Scientist: The target is ribosome-binding factor A from Chloroflexota, a protein that helps the small ribosomal subunit mature. The chain shown may be only one domain of it. The binder is a small helical protein of 93 residues.

Target sequence: MPSRRIERINHLLRQEIADLLTREVKDATLHSALISITDVETSSDLRSAKVYFSVYGDEEEIKAAEAHLKRASGFLHHNLKERLDLRHTPYLEFVVDRSLARGDRIMRLMRTIEEERGHQEP

Starting binder: PDFDPKEVPFISDLELLKLFGEFDAEAQRKGMSAEEVLAFVKRMARALSASNEDFKRLYERQIGKVENPKDPDRVLDFGLQILEKFLDFRRLQ

The predicted pose of the binder on its target:
Amino acid sequence: MPSRRIERINHLLRQEIADLLTREVKDATLHSALISITDVETSSDLRSAKVYFSVYGDEEEIKAAEAHLKRASGFLHHNLKERLDLRHTPYLEFVVDRSLARGDRIMRLMRTIEEERGHQEP
Amino acid sequence: PDFDPKEVPFISDLELLKLFGEFDAEAQRKGMSAEEVLAFVKRMARALSASNEDFKRLYERQIGKVENPKDPDRVLDFGLQILEKFLDFRRLQ
Repeated sequence: MPSRRIERINHLLRQEIADLLTREVKDATLHSALISITDVETSSDLRSAKVYFSVYGDEEEIKAAEAHLKRASGFLHHNLKERLDLRHTPYLEFVVDRSLARGDRIMRLMRTIEEERGHQEP
Repeated sequence: PDFDPKEVPFISDLELLKLFGEFDAEAQRKGMSAEEVLAFVKRMARALSASNEDFKRLYERQIGKVENPKDPDRVLDFGLQILEKFLDFRRLQ
């Protein structure tokens, strides 16, 4: 299991990347694709991160989403560097998530929300 | 327990995920068809769109146009993606 620090970085990266992509859809400046960032696995040395994504569609839509993410890679890395103030901002490798472990994904999302908020939510 | 558009602003992120998870489990128990699952997913997305203009554009441009589903598990995956994206939009609101 990753350390508590790596878990926090994974969650933060997932959320920040999702936010940046959501802003692109809001601006209507890029093709609107329903791309979900499902998981992030940051290396122990914090220099690279695998970013898992999924999209509803056929193989052509998946390929287009992957190409879009690769084109956006520099923009994403730059924004993460400014937001995270890390000594090393991980370089991103985008990987198609072909997993069907939806129940496990739901449970992990719920646990992440509960742990991130702690007991601060009324 | 239904996704009432007027209620969505008062439902927390965690509770929205719980409601979807409950539907997911029921859909599997009942062996719901891909068409039945898509109908639910679209009703959910439409209700969510009432509270967020940016998400409403995503609904109109892409989600509402999905037709002829073939695999209920793929449609349930789609439903979770839709919910996650809505939570992203709501957080940025």

Scientist: What does the site look like?

Colleague: It joins several pieces of the target. One helix supplies Arg14 to Lys26, and another, near the end of the chain, supplies Arg102 to Glu116. Between them lie a loop with Ala33 and Leu34, strand residues such as Ile35 and Ser54, and Tyr56. Greasy patches sit among basic side chains. The binder covers this with helices 2, 4 and 5. Every structure here is a model, and every verdict on binding is computed from such models; nothing has been measured.

Scientist: The starting design is the first working design. Binder Asp24, in helix 2, faces the target's Arg102. Does D24N favour or disfavour binding?

Colleague: It is predicted to disfavour binding, so the working design stays as it is. Asp24 forms a salt bridge with target Arg102. Asn is similar in size but has no charge, so losing that pairing may be the cost. Asn24 has no reliably modelled position, which leaves the reason tentative.

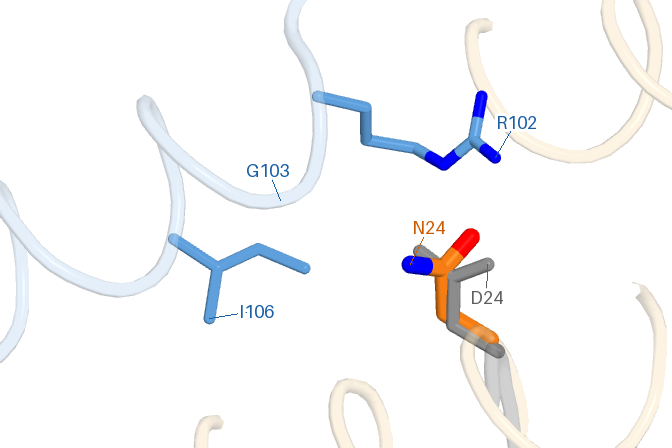
Binder mutation D24N, with the old side chain gray, the new one orange and target residues Arg102, Gly103 and Ile106 blue; the variant is laid onto the earlier design's pose. Only one of the repeated predictions is pictured each time, with dashes for its possible hydrogen bonds; the description keeps to bonds found in a majority of the models.

Scientist: Now L17M in helix 2 plus Q81L in helix 5. How does the pair change affinity for the target?

Colleague: It probably raises it, and both mutations carry forward. Leu17 touches target Leu109 and Met110; Met17 also reaches Ile106 and Ile113. Gln81 hydrogen-bonds to target Ser54, whereas Leu81 gives that up to pack against Leu34, Ser36 and Tyr56. More greasy contact plausibly helps, but the two effects can't be separated.

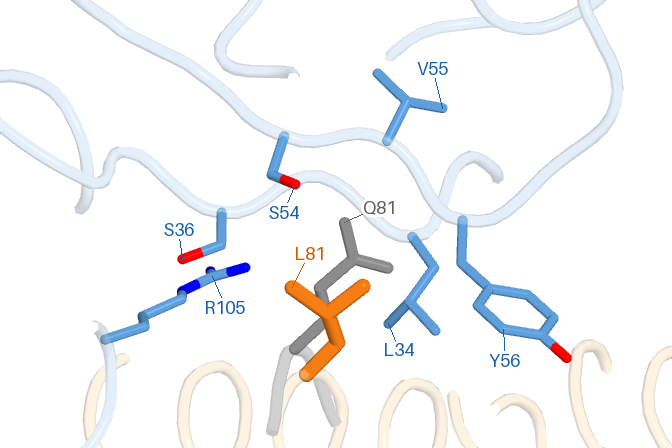
Binder mutation Q81L beside target residues Leu34, Ser36, Ser54, Val55, Tyr56 and Arg105.

Scientist: L58A plus L81N, in helices 4 and 5: stronger binder, weaker binder or no change?

Colleague: Weaker binder, by prediction, so neither is kept. Leu58 packs against target Leu34, while Ala58 only grazes Val25. Leu81 loses its firm packing on Leu34, Ser36 and Tyr56 when it becomes Asn. Both changes remove greasy surface, a likely reason for the drop, though the split between them is unknown.

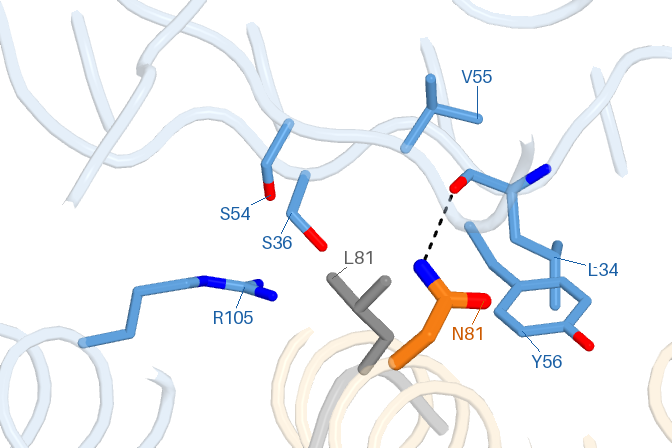
Binder mutation L81N beside target residues Leu34, Ser36, Ser54, Val55, Tyr56 and Arg105.

Scientist: Take R61E in helix 4 plus L76I in helix 5. Does the pair reduce the binder's affinity for the target?

Colleague: Yes, the models expect a large reduction, and the working design stands. The contacts don't explain its size. Residue 61 lies at the fringe near target His31 before and after, and residue 76 packs on Arg102 either way. Some neighbouring contacts shift, including the loss of Asp24 against Ile106. Neither mutation can be singled out.

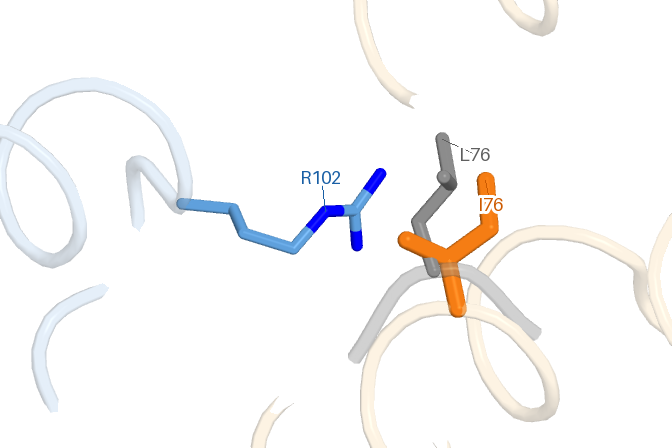
Binder mutation L76I beside target residue Arg102.

Scientist: D24N again, now on the working design with Met17 and Leu81. Does it favour or disfavour binding?

Colleague: Neither, by prediction: the two designs come out about level, and Asp24 stays. Here Asn24 replaces the salt bridge to target Arg102 with a hydrogen bond and still packs on Ile106. That may offset the lost charge. The same swap looks worse in the starting design, so its cost seems to depend on the surroundings.

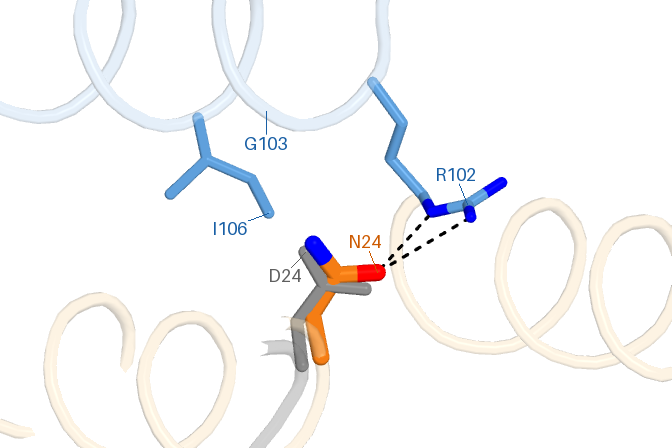
Binder mutation D24N in the later working design, beside target residues Arg102, Gly103 and Ile106.

Scientist: Phe78 sits in helix 5, against target Leu34 and Tyr56. How does F78M change affinity?

Colleague: It probably lowers it, so Phe78 stays. Phe78 packs on both target residues, but Met78 keeps only Tyr56. Met is greasy too, so the likely shortfall is the lost aromatic ring and its contact with Leu34. Leu81 picks up Ser54 and Val55, which doesn't appear to make up for it.

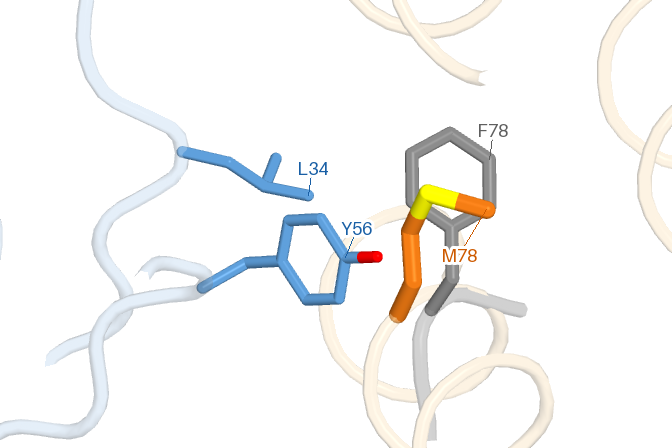
Binder mutation F78M beside target residues Leu34 and Tyr56.

Scientist: Lys85, also in helix 5, lies near target Ile35. Sort K85A: stronger, weaker or no change?

Colleague: Weaker binder, and by a wide predicted margin; Lys85 remains. The Lys side chain hydrogen-bonds to the backbone of target Ile35. Ala has no polar group to do that, which probably matters, although the model doesn't place Ala85 with confidence.

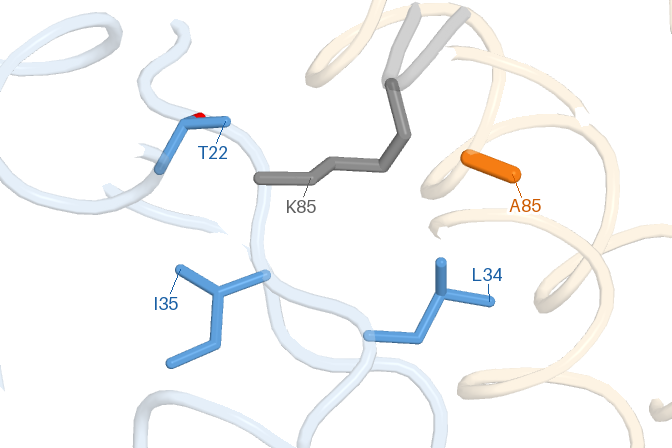
Binder mutation K85A beside target residues Thr22, Leu34 and Ile35, with the variant laid onto the earlier design's pose.

Scientist: And K85N at the same position: does it reduce affinity?

Colleague: No, it is predicted to raise it, and Asn85 joins the working design. Asn is shorter and uncharged, yet its side chain makes the same hydrogen bond to the backbone of Ile35. Nearby, Leu81 gains Ser54 and Val55, and Glu84 gains Ser36, while Arg74 loses a backbone hydrogen bond to Tyr56. Keeping the bond with a smaller side chain may be what suits this spot.

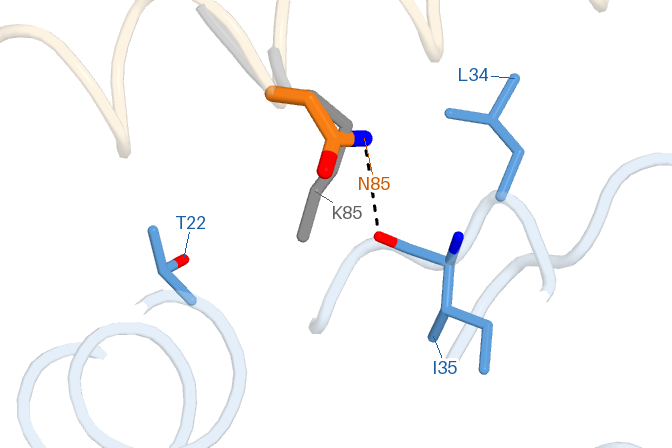
Binder mutation K85N beside target residues Thr22, Leu34 and Ile35.

Scientist: Next, Q62K in helix 4 together with N85K, which puts the earlier Lys back. Do they favour binding?

Colleague: They are predicted to disfavour it strongly, so both are dropped. Gln62 hydrogen-bonds to the backbone of target Ser32 and packs on Leu34; Asn85 holds Ile35. Neither new Lys has a confident position. N85K simply undoes the previous gain, which was more modest than this fall, so Q62K probably costs something too.

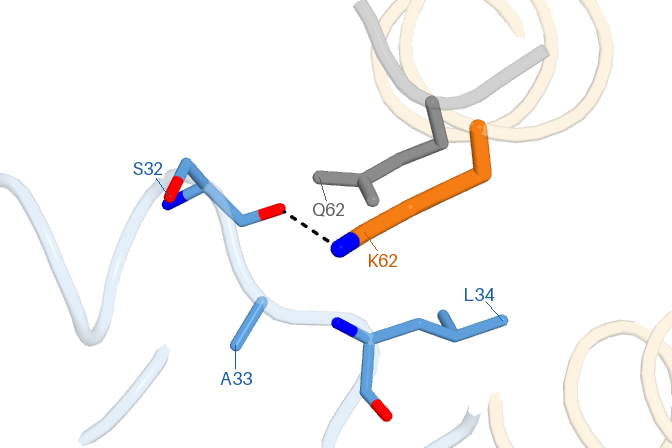
Binder mutation Q62K beside target residues Ser32, Ala33 and Leu34.

Scientist: Back to Leu58 in helix 4, near target Val25 and Leu34. How does L58F change affinity?

Colleague: It probably raises it, and Phe58 is carried forward. Leu58 only brushes Val25 and Leu34 in this working design, while Phe58 packs on both. The larger greasy side chain plausibly fills the space better. Lys65 also gains packing on Leu34 and a side-chain hydrogen bond to the backbone of Ser32, though Phe89 lets go of Val25.

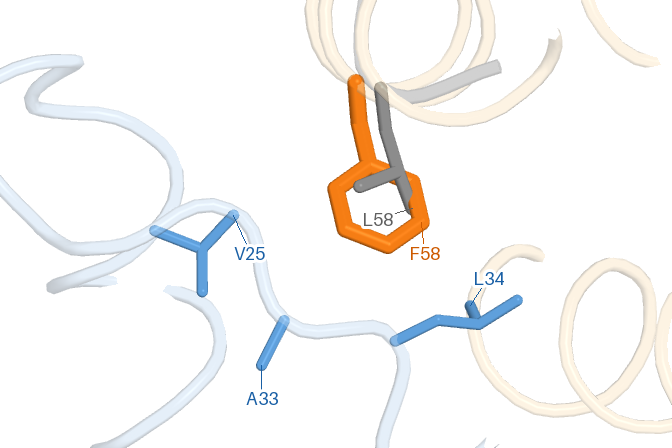
Binder mutation L58F beside target residues Val25, Ala33 and Leu34.

Scientist: I82V plus D88P, both in helix 5: which bin?

Colleague: Weaker binder, with a large predicted loss, so neither is adopted. Ile82 packs on target Leu34, which the smaller Val82 hardly meets. Residue 88 stays at the edge near Ala18 and Thr22, but Glu84 loses its salt bridge with Arg105. Proline fits poorly within a helix, so it may disturb its neighbours; the pair leaves that unproven.

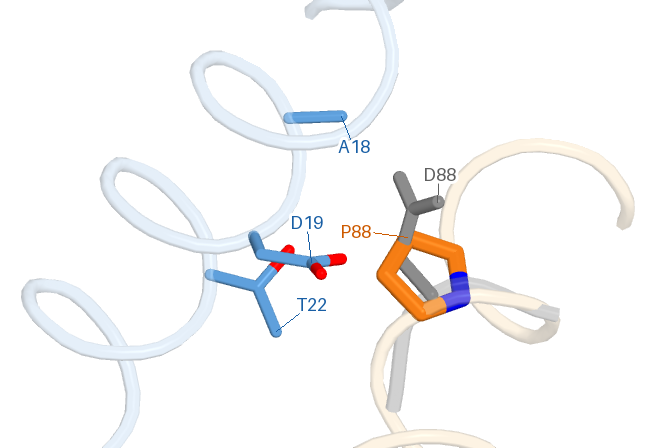
Binder mutation D88P beside target residues Ala18, Asp19 and Thr22.

Scientist: With Phe58 now in place, does F58V reduce affinity?

Colleague: Yes, considerably, according to the predictions, and Phe58 stays. Val58 still touches Val25 and Leu34, but it is much smaller and has no ring. Around it, Lys65 and Phe78 both lose their packing on Leu34. The likely reason is that Val fills too little of the space.

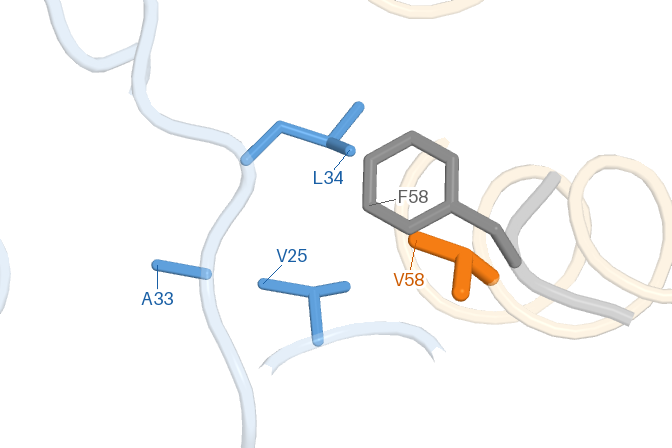
Binder mutation F58V beside target residues Val25, Ala33 and Leu34.

Scientist: Does F78K favour or disfavour binding?

Colleague: It is predicted to disfavour it strongly, so Phe78 is kept. Phe78 packs on target Leu34 and Tyr56. Lys78 has no confident position, and its charge is probably a poor substitute for a ring beside greasy Leu34.

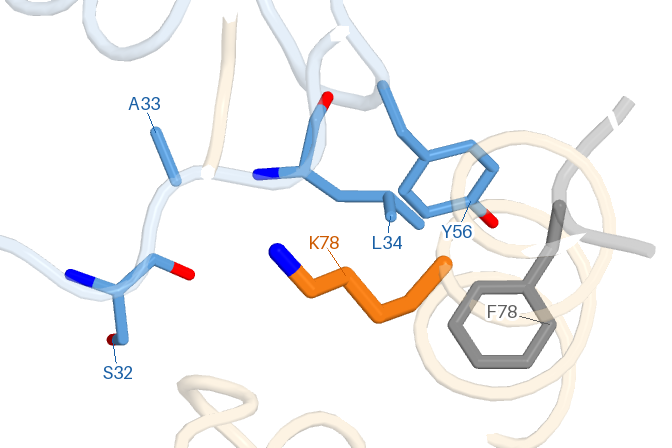
Binder mutation F78K beside target residues Ser32, Ala33, Leu34 and Tyr56, with the variant laid onto the earlier design's pose.

Scientist: How about D13E in helix 2 plus R61Q in helix 4? What happens to affinity?

Colleague: It probably goes down, and the working design is unchanged. Glu13 packs on target Ile113 just as Asp13 does. Arg61 hydrogen-bonds to the backbone of Val25, and Gln61 doesn't, merely skirting His31. That lost bond is a plausible cause, but the mutations come together.

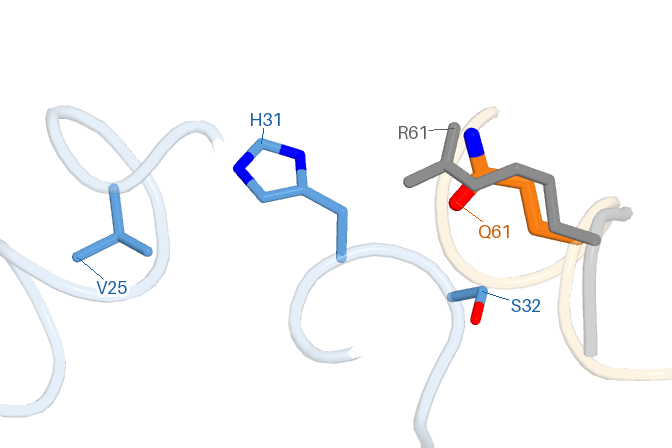
Binder mutation R61Q beside target residues Val25, His31 and Ser32.

Scientist: R74I plus F78W, both in helix 5: stronger, weaker or no change?

Colleague: Weaker binder, with another large predicted drop; both are left out. Ile74 still packs on target Tyr56, and Trp78 still meets Leu34 and Tyr56. Around them, Lys65 loses Leu34 and Asp77 loses Tyr56. Those shifts hardly account for the size of the fall, and the pair can't be untangled.

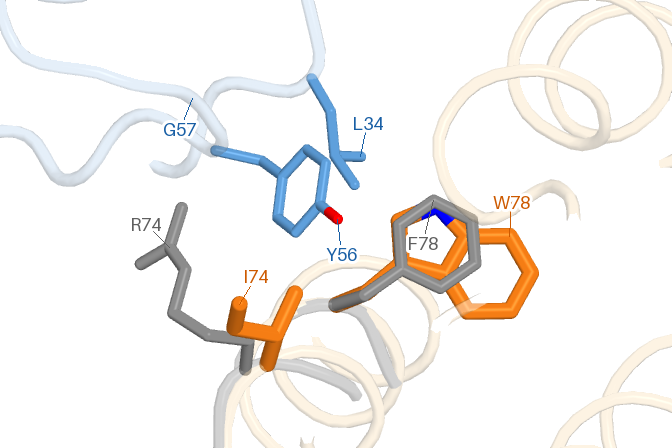
Binder mutations R74I and F78W beside target residues Leu34, Tyr56 and Gly57.

Scientist: F78V keeps residue 78 greasy but makes it smaller. Does it reduce affinity?

Colleague: Yes, by a large predicted amount, so Phe78 holds its place. Val78 keeps Tyr56 but loses Leu34. Gln62 and Ile82 also come away from Leu34, and Val66 from Tyr56. The smaller side chain probably leaves this patch underfilled.

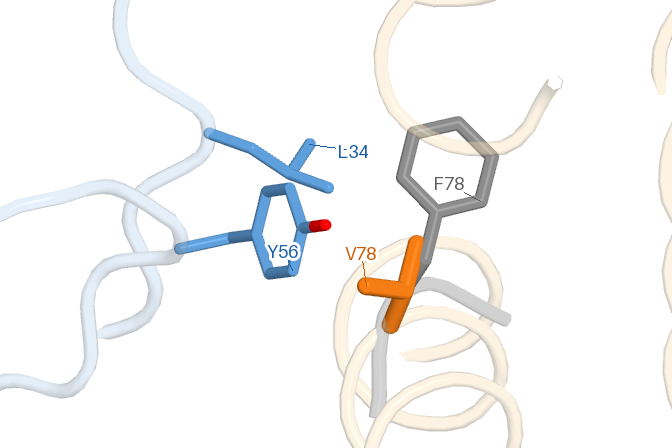
Binder mutation F78V beside target residues Leu34 and Tyr56.

Scientist: In helix 2, D13L plus M17Y face the target's Ile113 and Leu109. Do they favour binding?

Colleague: They are predicted to favour it, and both enter the working design. Leu13 packs on Ile113 as Asp13 does, but without a charge beside a greasy residue. Tyr17 gives up Ile106 and Met110, keeps Leu109 and gains Ile113. Leu87 now packs on Leu109 and Ile113 as well. The added greasy contact may explain the gain, with credit shared between the two.

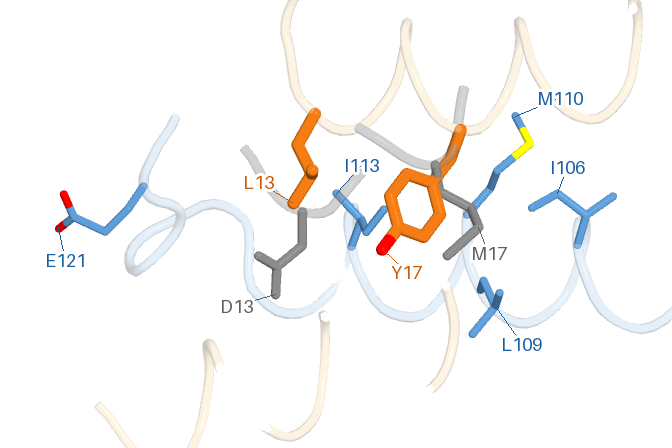
Binder mutations D13L and M17Y beside target residues Ile106, Leu109, Met110, Ile113 and Glu121.

Scientist: Which design is best overall?

Colleague: This one, carrying D13L, L17Y, L58F, Q81L and K85N relative to the start. It is predicted to be a far stronger binder than the starting design.

Final binder: PDFDPKEVPFISLLELYKLFGEFDAEAQRKGMSAEEVLAFVKRMARALSASNEDFKRFYERQIGKVENPKDPDRVLDFGLLILENFLDFRRLQ

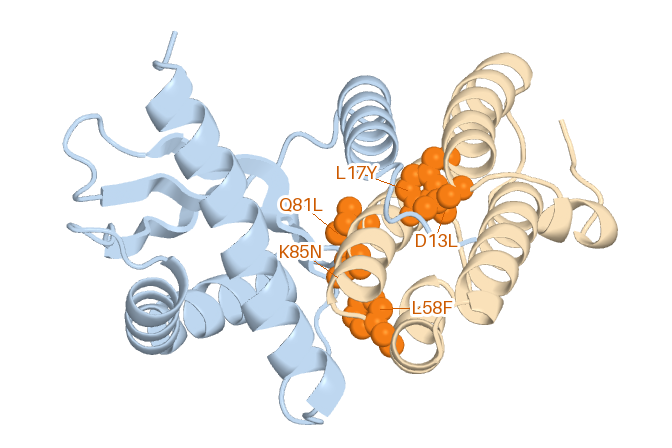
The whole final complex, with the target pale blue, the binder pale orange and the side chains that differ from the start shown as orange spheres.

Scientist: So what does this target want from a binder?

Colleague: The predictions favor a large aromatic at 58, against target Val25 and Leu34, and Phe at 78, against Leu34 and Tyr56. Met, Val and Lys all do worse at 78; Trp does too, though only tested alongside R74I. Helix 2 does well with greasy or aromatic side chains at 13 and 17, facing Leu109 and Ile113, and Leu looks useful at 81, but those gains come from paired mutations.

Polar positions need a specific partner. At 85, a short side chain that can hydrogen-bond to the backbone of Ile35 does best: Asn over Lys, and Lys over Ala. Gln62 and Arg61 appear worth keeping for their bonds to the backbones of Ser32 and Val25. Acids at 24, 73 and 77 pair with Arg102, and Asp54 with Lys26, though only 24 is tested, and Asn there ranges from worse to about equal.

What to avoid is shrinking 58 or 78, putting a charge at 78, or removing the polar group at 85. Lys at 62 and proline at 88 also look risky, with less certainty because each is tried only in a pair.